# Mutating a minibinder against a bacterial prolyl-tRNA synthetase associated domain

A histidine closes a short strand on the surface of the target, a bacterial prolyl-tRNA synthetase associated domain-containing protein. That strand and its neighbouring loops and helices form the site for a 63-residue minibinder.

Target sequence: MTLETPPESQIDWPPLPTPAGALFAILADLGISYVLYHHRPVFTVEESLDIERGMPGAHCRNLFVRDKKGAMFLVVARNETAIDLKKLADMLSCGRLSFGSPDRLWAYLGVRPGSVCPFAIVNDRARQVRIVLDRSMMDYETVNYHPMENHMTIGLSPRDLLTYIRHADHEPQILDLTPAAPDESEN

Starting binder: MRIIELYGGVVTFLVDSDDEEDVREVEEGARRAKREGKKPVIELIVEPEVVRKIYRRLLKFLR

The two are predicted to dock like this:
Amino acid sequence: MTLETPPESQIDWPPLPTPAGALFAILADLGISYVLYHHRPVFTVEESLDIERGMPGAHCRNLFVRDKKGAMFLVVARNETAIDLKKLADMLSCGRLSFGSPDRLWAYLGVRPGSVCPFAIVNDRARQVRIVLDRSMMDYETVNYHPMENHMTIGLSPRDLLTYIRHADHEPQILDLTPAAPDESEN
Amino acid sequence: MRIIELYGGVVTFLVDSDDEEDVREVEEGARRAKREGKKPVIELIVEPEVVRKIYRRLLKFLR
């Protein structure tokens, strides 16, 4: 019954272009304060929930998506937000969205699956990935993300997240990603 | 609890327990560092149960 979790050591990933230490240096240069929680790498939903229970504030899914024309997006949405990719494509005026491959994720954002975060946008120097933020997370005093590596989580203010993204030469698009209320709107 | 002052005015508070005196010192130290124009950072190396007890208190300095 016990299945071995695929160890990260079975995957020979290259070094991160921006490891967590480099990220922390950028945050320091920008005058951004944060809380850093060191923990074991998160591989399961149960482990993720333990982290979320201990760190109040918004916790997010970080989705790398693209359309057939090559438009690419990093979508940062609260875990509670039910994302409708068709609605999102309409809002972004792009074609039908699908998830980007791990190879594409690595090529453009320089992070591994399981460690996707908004901070990775700094690796997109050619500005080929549009970063999209769930408006609902901006109402929290604190937003929480992995800092490029999944054995840590940092909590910082939404305002400071915006400062970072703009420093990385990206203008975040803040959208209401909540789907329409189906029961009320259909009657 | 350890305090490490880094280049650029960054002051790191390392928290490895829920000892009330240590947590209070971190709260007061982070607040003081912010008033002095420094950039406090709090690092937690504790079990999840301890994070649940103290995290909300430690967030106050971000404001």

Nothing here is measured: all structures and outcomes are computed predictions.

Initially, the binder's third strand pairs with the target's backbone from Tyr34 to His38, and its second helix lies alongside. Each candidate mutates the working design, the best binder so far, and is compared with it.

## Methionine in place of Ala30, leucine in place of Ile42

Would these mutations make the complex more or less stable? More stable, the prediction says, and both carry forward.

Position 30, in the first helix, has no lasting target contact either way. Leu42, like isoleucine, hydrogen-bonds through its backbone to target Tyr34 and Leu36 and rests against Val35. Elsewhere, binder Leu62 reaches target Val35, but binder Tyr55, Leu59 and Phe61 lose contacts. None of this clearly explains the gain.

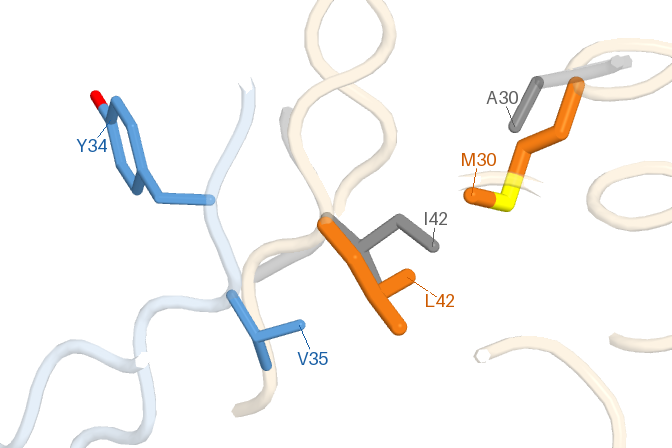
Leucine in place of Ile42 and methionine in place of Ala30, with target Tyr34 and Val35; old side chains are gray, new ones orange and target residues blue. Throughout, dashed lines are the polar contacts of just the one model drawn; a bond that most other predictions lack is treated as absent in the text.

## Threonine in place of Glu43, valine in place of Leu62

Is this pair worth trying? Probably not, since binding is predicted to fall.

Glu43, on the pairing strand, touches target Leu36 and hydrogen-bonds to His38, while helical Leu62 meets target Val35. The candidate cannot be placed reliably. Both replacements are shorter and may fail to reach those partners.

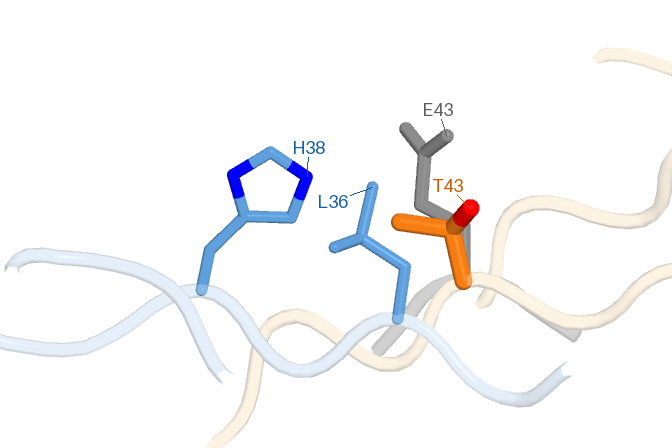
Threonine in place of Glu43, laid onto the earlier pose, with target Leu36 and His38.

## Isoleucine in place of Leu42, leucine in place of Arg52, tyrosine in place of Leu62

Is this an upgrade over the working design? No, it is a large predicted downgrade, with no dependable binding position.

Isoleucine supports strand pairing in the starting binder, so suspicion leans toward the helix. There, the candidate removes the arginine lying against target Arg53 and Gly54 and puts a bulky ring where leucine meets target Val35.

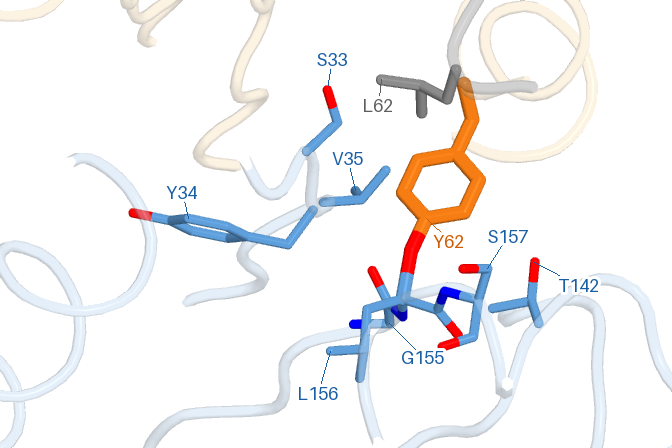
Tyrosine in place of Leu62, with target Ser33, Tyr34, Val35, Thr142 and Gly155 to Ser157.

## Glutamine in place of Val51, valine in place of Tyr55

Will these helix mutations let the binder engage the target more strongly? Yes, according to the prediction, and both are kept.

Gln51 retains valine's contact with target Tyr37 but leaves Gly54. Val55 gives up the tyrosine's contacts with target Val35 and Met55, keeps Pro56 and gains Tyr37. A smaller side chain may seat the helix better, although binder Leu44 loses its backbone bond to target His38.

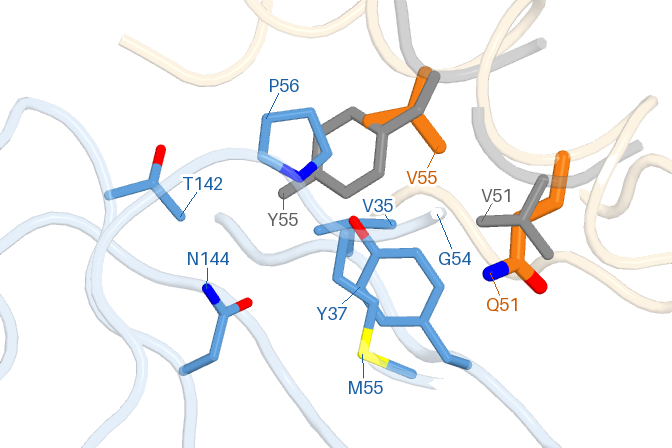
Valine in place of Tyr55 and glutamine in place of Val51, with target residues including Val35, Tyr37 and Pro56.

## Tyrosine in place of Leu42, lysine in place of Glu43, isoleucine in place of Leu44

Does this candidate gain or lose affinity? It is predicted to lose a great deal, and its placement becomes uncertain.

All three positions lie on the pairing strand. The leucines cover target Val35 and Tyr37, so new shapes may fit poorly, while lysine reverses the charge facing target His38.

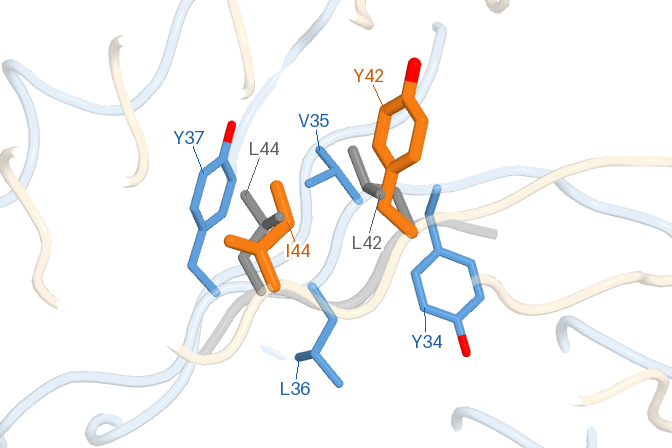
Tyrosine in place of Leu42 and isoleucine in place of Leu44, laid onto the earlier pose, with target Tyr34 to Tyr37.

## Arginine in place of Val10, leucine in place of Arg52, histidine in place of Val55

With these mutations, would the complex be more or less stable? Far less stable, in a prediction that yields no trustworthy arrangement.

Val10, on the second strand, touches target Ala28, and Val55 sits against target Tyr37 and Pro56. Larger polar groups may suit neither patch. Leucine also cannot supply the side-chain hydrogen bond that Arg52 now offers the backbone of target Arg53.

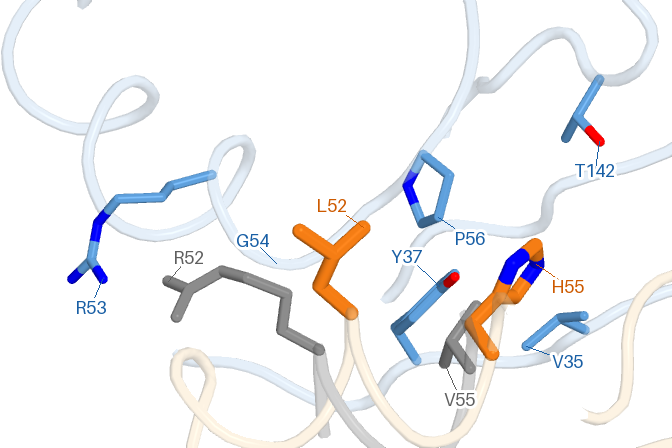
Histidine in place of Val55 and leucine in place of Arg52, with target residues including Tyr37, Arg53, Gly54 and Pro56.

## Leucine in place of Glu43, histidine in place of Arg52, lysine in place of Leu62

Are these worth making? Probably not: predicted binding drops steeply, and the binder's position is left unresolved.

Leucine's side chain cannot hydrogen-bond to target His38, histidine lacks arginine's reach toward target Arg53, and lysine brings charge where Leu62 covers target Ser33 to Val35. Any of these could contribute.

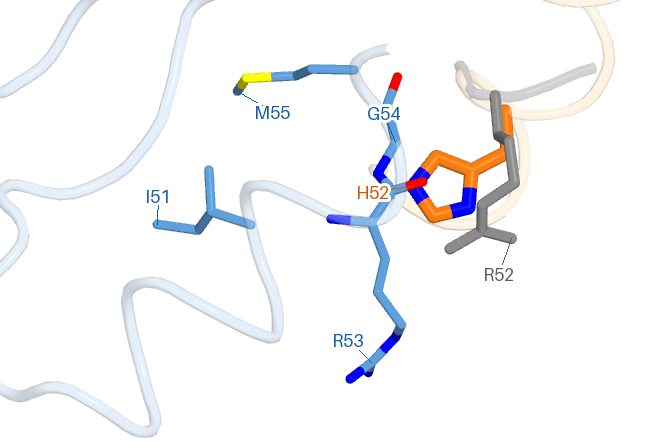
Histidine in place of Arg52, laid onto the earlier pose, with target Ile51, Arg53, Gly54 and Met55.

## Glycine in place of Tyr7, lysine in place of Gly9, arginine in place of Leu59

Does this set improve on the working design? Yes, it is a predicted upgrade, and all three carry forward.

Gly9, in a loop, has no persistent target contact, whereas Lys9 hydrogen-bonds to the backbone of target Asp29 and touches Gly31, as binder Val10 now does too. This new foothold plausibly helps. Position 7 stays out of contact, and Arg59 gives up leucine's faint brush with target Val35, Pro56 and Thr142.

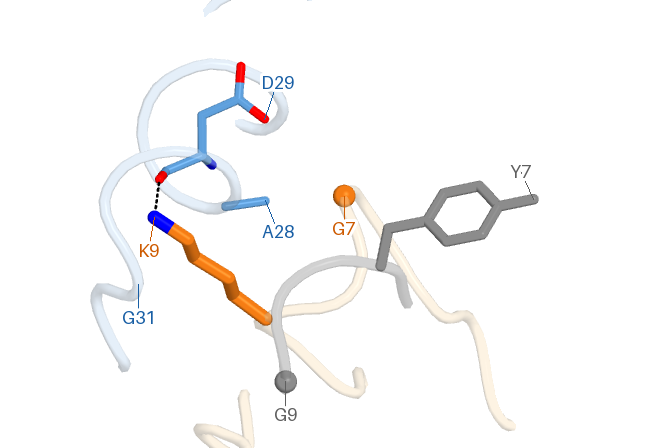
Lysine in place of Gly9 and glycine in place of Tyr7, with target Ala28, Asp29 and Gly31.

## Threonine in place of Val10, arginine in place of Lys39, proline in place of Ile45

Will the binder hold the target more strongly? Yes, it is expected to, and this becomes the working design.

Lys39, starting the pairing strand, only leans on target Gly31. Arginine, with its broad charged tip, hydrogen-bonds to that backbone, touches target Ser33 and forms a salt bridge with Asp160. Thr10 keeps target Gly31 but leaves Ala28, and Pro45 drops a marginal contact with target His38.

Elsewhere, binder Arg59 pairs with target Glu141 and binder Gln51 bonds to the His38 backbone, while binder Arg52 loses its hydrogen bond. The added polar links may explain the gain, though no mutation is tested alone.

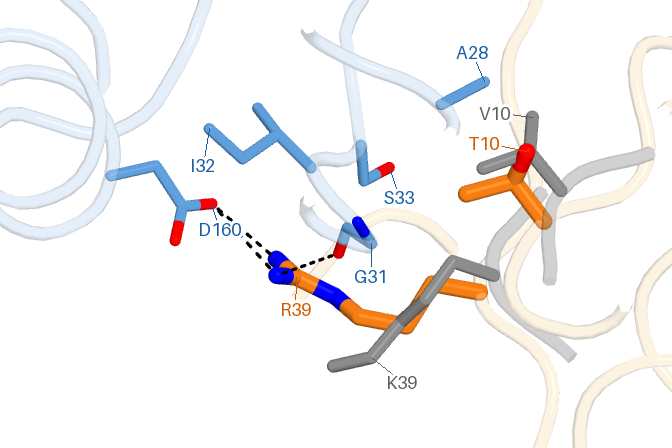
Arginine in place of Lys39 and threonine in place of Val10, with target Ala28, Gly31, Ile32, Ser33 and Asp160.

## Glycine in place of Lys9, tyrosine in place of Leu62, glutamate in place of Arg63

Is affinity lost or gained here? Much is lost in the prediction, which finds no convincing placement.

Glycine removes the side chain reaching target Asp29, and tyrosine enlarges a residue that only grazes target Ser33 to Val35. Terminal Arg63 forms a salt bridge with target Glu141, so glutamate there probably turns attraction into repulsion.

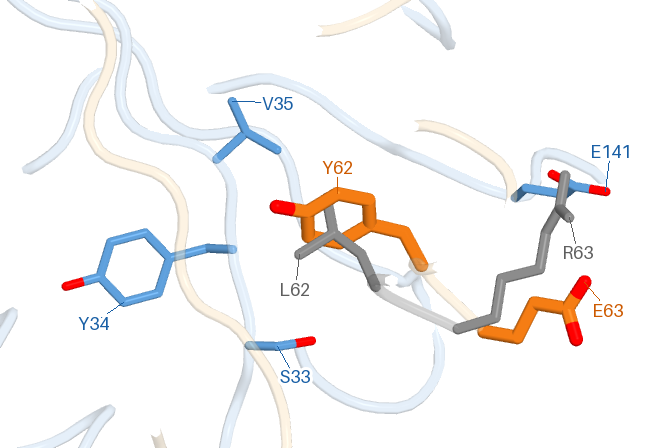
Tyrosine in place of Leu62 and glutamate in place of Arg63, with target Ser33, Tyr34, Val35 and Glu141.

## Proline in place of Glu43, glycine in place of Gln51

Would this pair steady the complex or weaken it? The modelled complex is much less stable, its geometry doubtful.

Both original residues hydrogen-bond to target His38, and Gln51 also touches Tyr37. Beyond removing those side chains, proline tends to disrupt strands and glycine to loosen helices, so the fold may suffer too.

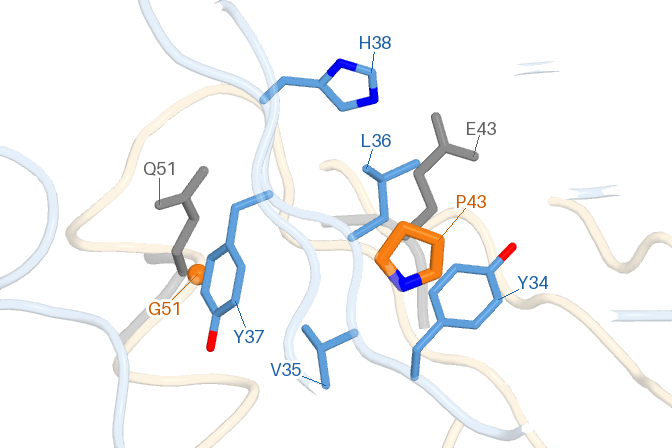
Proline in place of Glu43 and glycine in place of Gln51, laid onto the earlier pose, with target Tyr34 to His38.

## Valine in place of Thr10, threonine in place of Val41, lysine in place of Leu44

Would this combination pay off? Probably not; a large fall in binding is predicted, with no settled position.

Valine at position 10, near target Gly31, is tolerated in earlier working designs. Likelier causes lie on the pairing strand: threonine adds polarity against target Ser33 and Tyr34, and lysine puts charge on the hydrophobic patch of target Val35 and Tyr37.

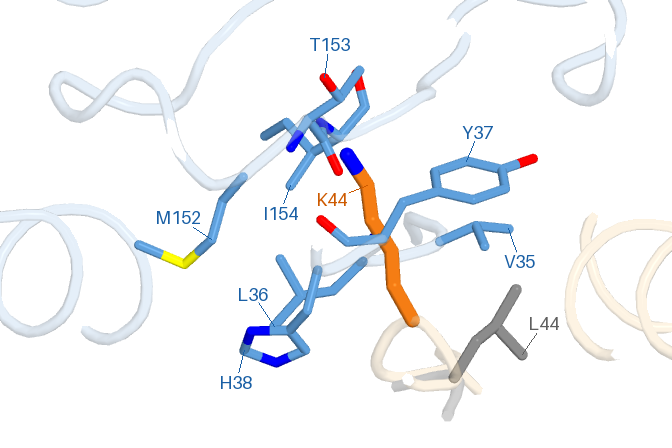
Lysine in place of Leu44, laid onto the earlier pose, with target Val35 to His38 and Met152 to Ile154.

## Glutamate in place of Gln51, isoleucine in place of Arg52, leucine in place of Val55

Is this reworked helix an upgrade? No, it is predicted to be a major downgrade.

Glu51 still touches target Tyr37 but loses the bond to the His38 backbone, perhaps because glutamate cannot donate a hydrogen as glutamine does. Ile52 keeps target Gly54. Leu55 adds target Val35, yet binder Leu44 loses target Tyr37, which may reflect crowding.

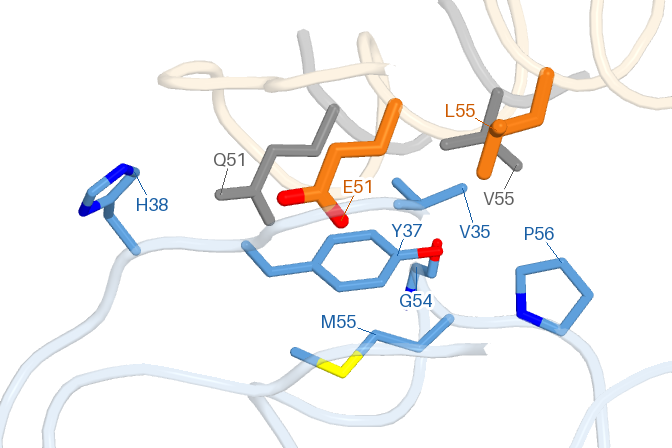
Leucine in place of Val55 and glutamate in place of Gln51, with target Val35, Tyr37, His38 and Gly54 to Pro56.

## Tyrosine in place of Leu42, alanine in place of Glu43

Will these strand mutations tighten the binder's grip? No, the predicted grip is far weaker and the placement unreliable.

Tyrosine may be too large where leucine meets target Val35, and alanine removes the side chain that contacts target Leu36 and His38. Their effects cannot be separated.

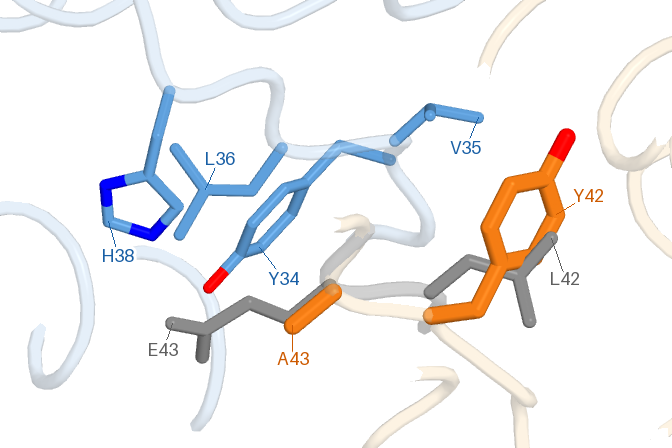
Tyrosine in place of Leu42 and alanine in place of Glu43, laid onto the earlier pose, with target Tyr34, Val35, Leu36 and His38.

## Methionine in place of Glu43, alanine in place of Val46, tyrosine in place of Val55

Does affinity rise or fall? It falls sharply in the prediction, leaving no credible arrangement.

Methionine lacks the carboxylate that bonds to target His38, while Val46, in a loop, only skims that histidine. Tyr55 is accommodated in the starting binder, but may fit less well against target Tyr37 and Pro56 in the altered helix.

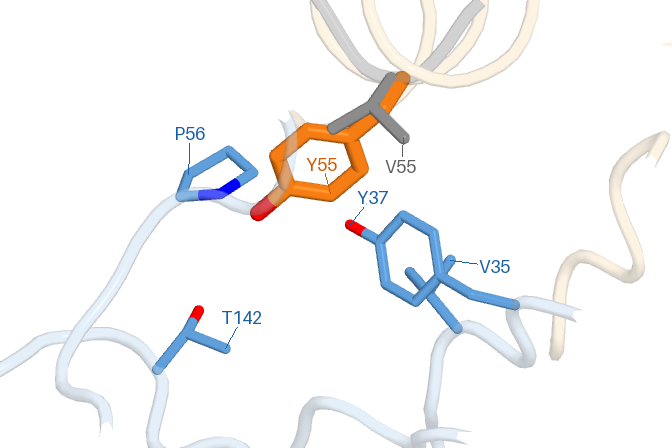
Tyrosine in place of Val55, laid onto the earlier pose, with target Val35, Tyr37, Pro56 and Thr142.

## What this target wants

The best design is the working design that introduces Thr10, Arg39 and Pro45. Its interface is modelled with confidence, and it is predicted to bind far better than the starting binder.

Final binder: MRIIELGGKTVTFLVDSDDEEDVREVEEGMRRAKREGKRPVLELPVEPEVQRKIVRRLRKFLR

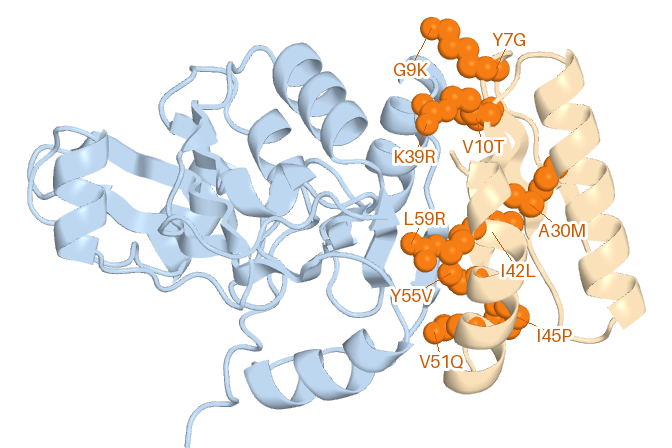
The whole final complex, with the target pale blue, the binder pale orange and side chains that differ from the start as orange spheres.

The predictions favor a binder strand paired with target Tyr34 and Leu36, carrying valine at 41 and leucines at 42 and 44 to cover target Ser33 to Val35 and Tyr37. They favor glutamate at 43 and a hydrogen-bond donor such as glutamine at 51, both addressing target His38, with compact valine at 55 against target Tyr37 and Pro56.

Around this core they favor positive side chains: binder Lys9 near target Asp29, Arg39 near target Asp160, and Arg59 and Arg63 near target Glu141.

Because the mutations come in groups, the warnings are inferences. Every candidate replacing binder Glu43, Arg52 or Leu62 fares worse in prediction. The predictions also argue against tyrosine at 42, charge at 44, extra bulk at 55 and an acidic residue facing target Glu141.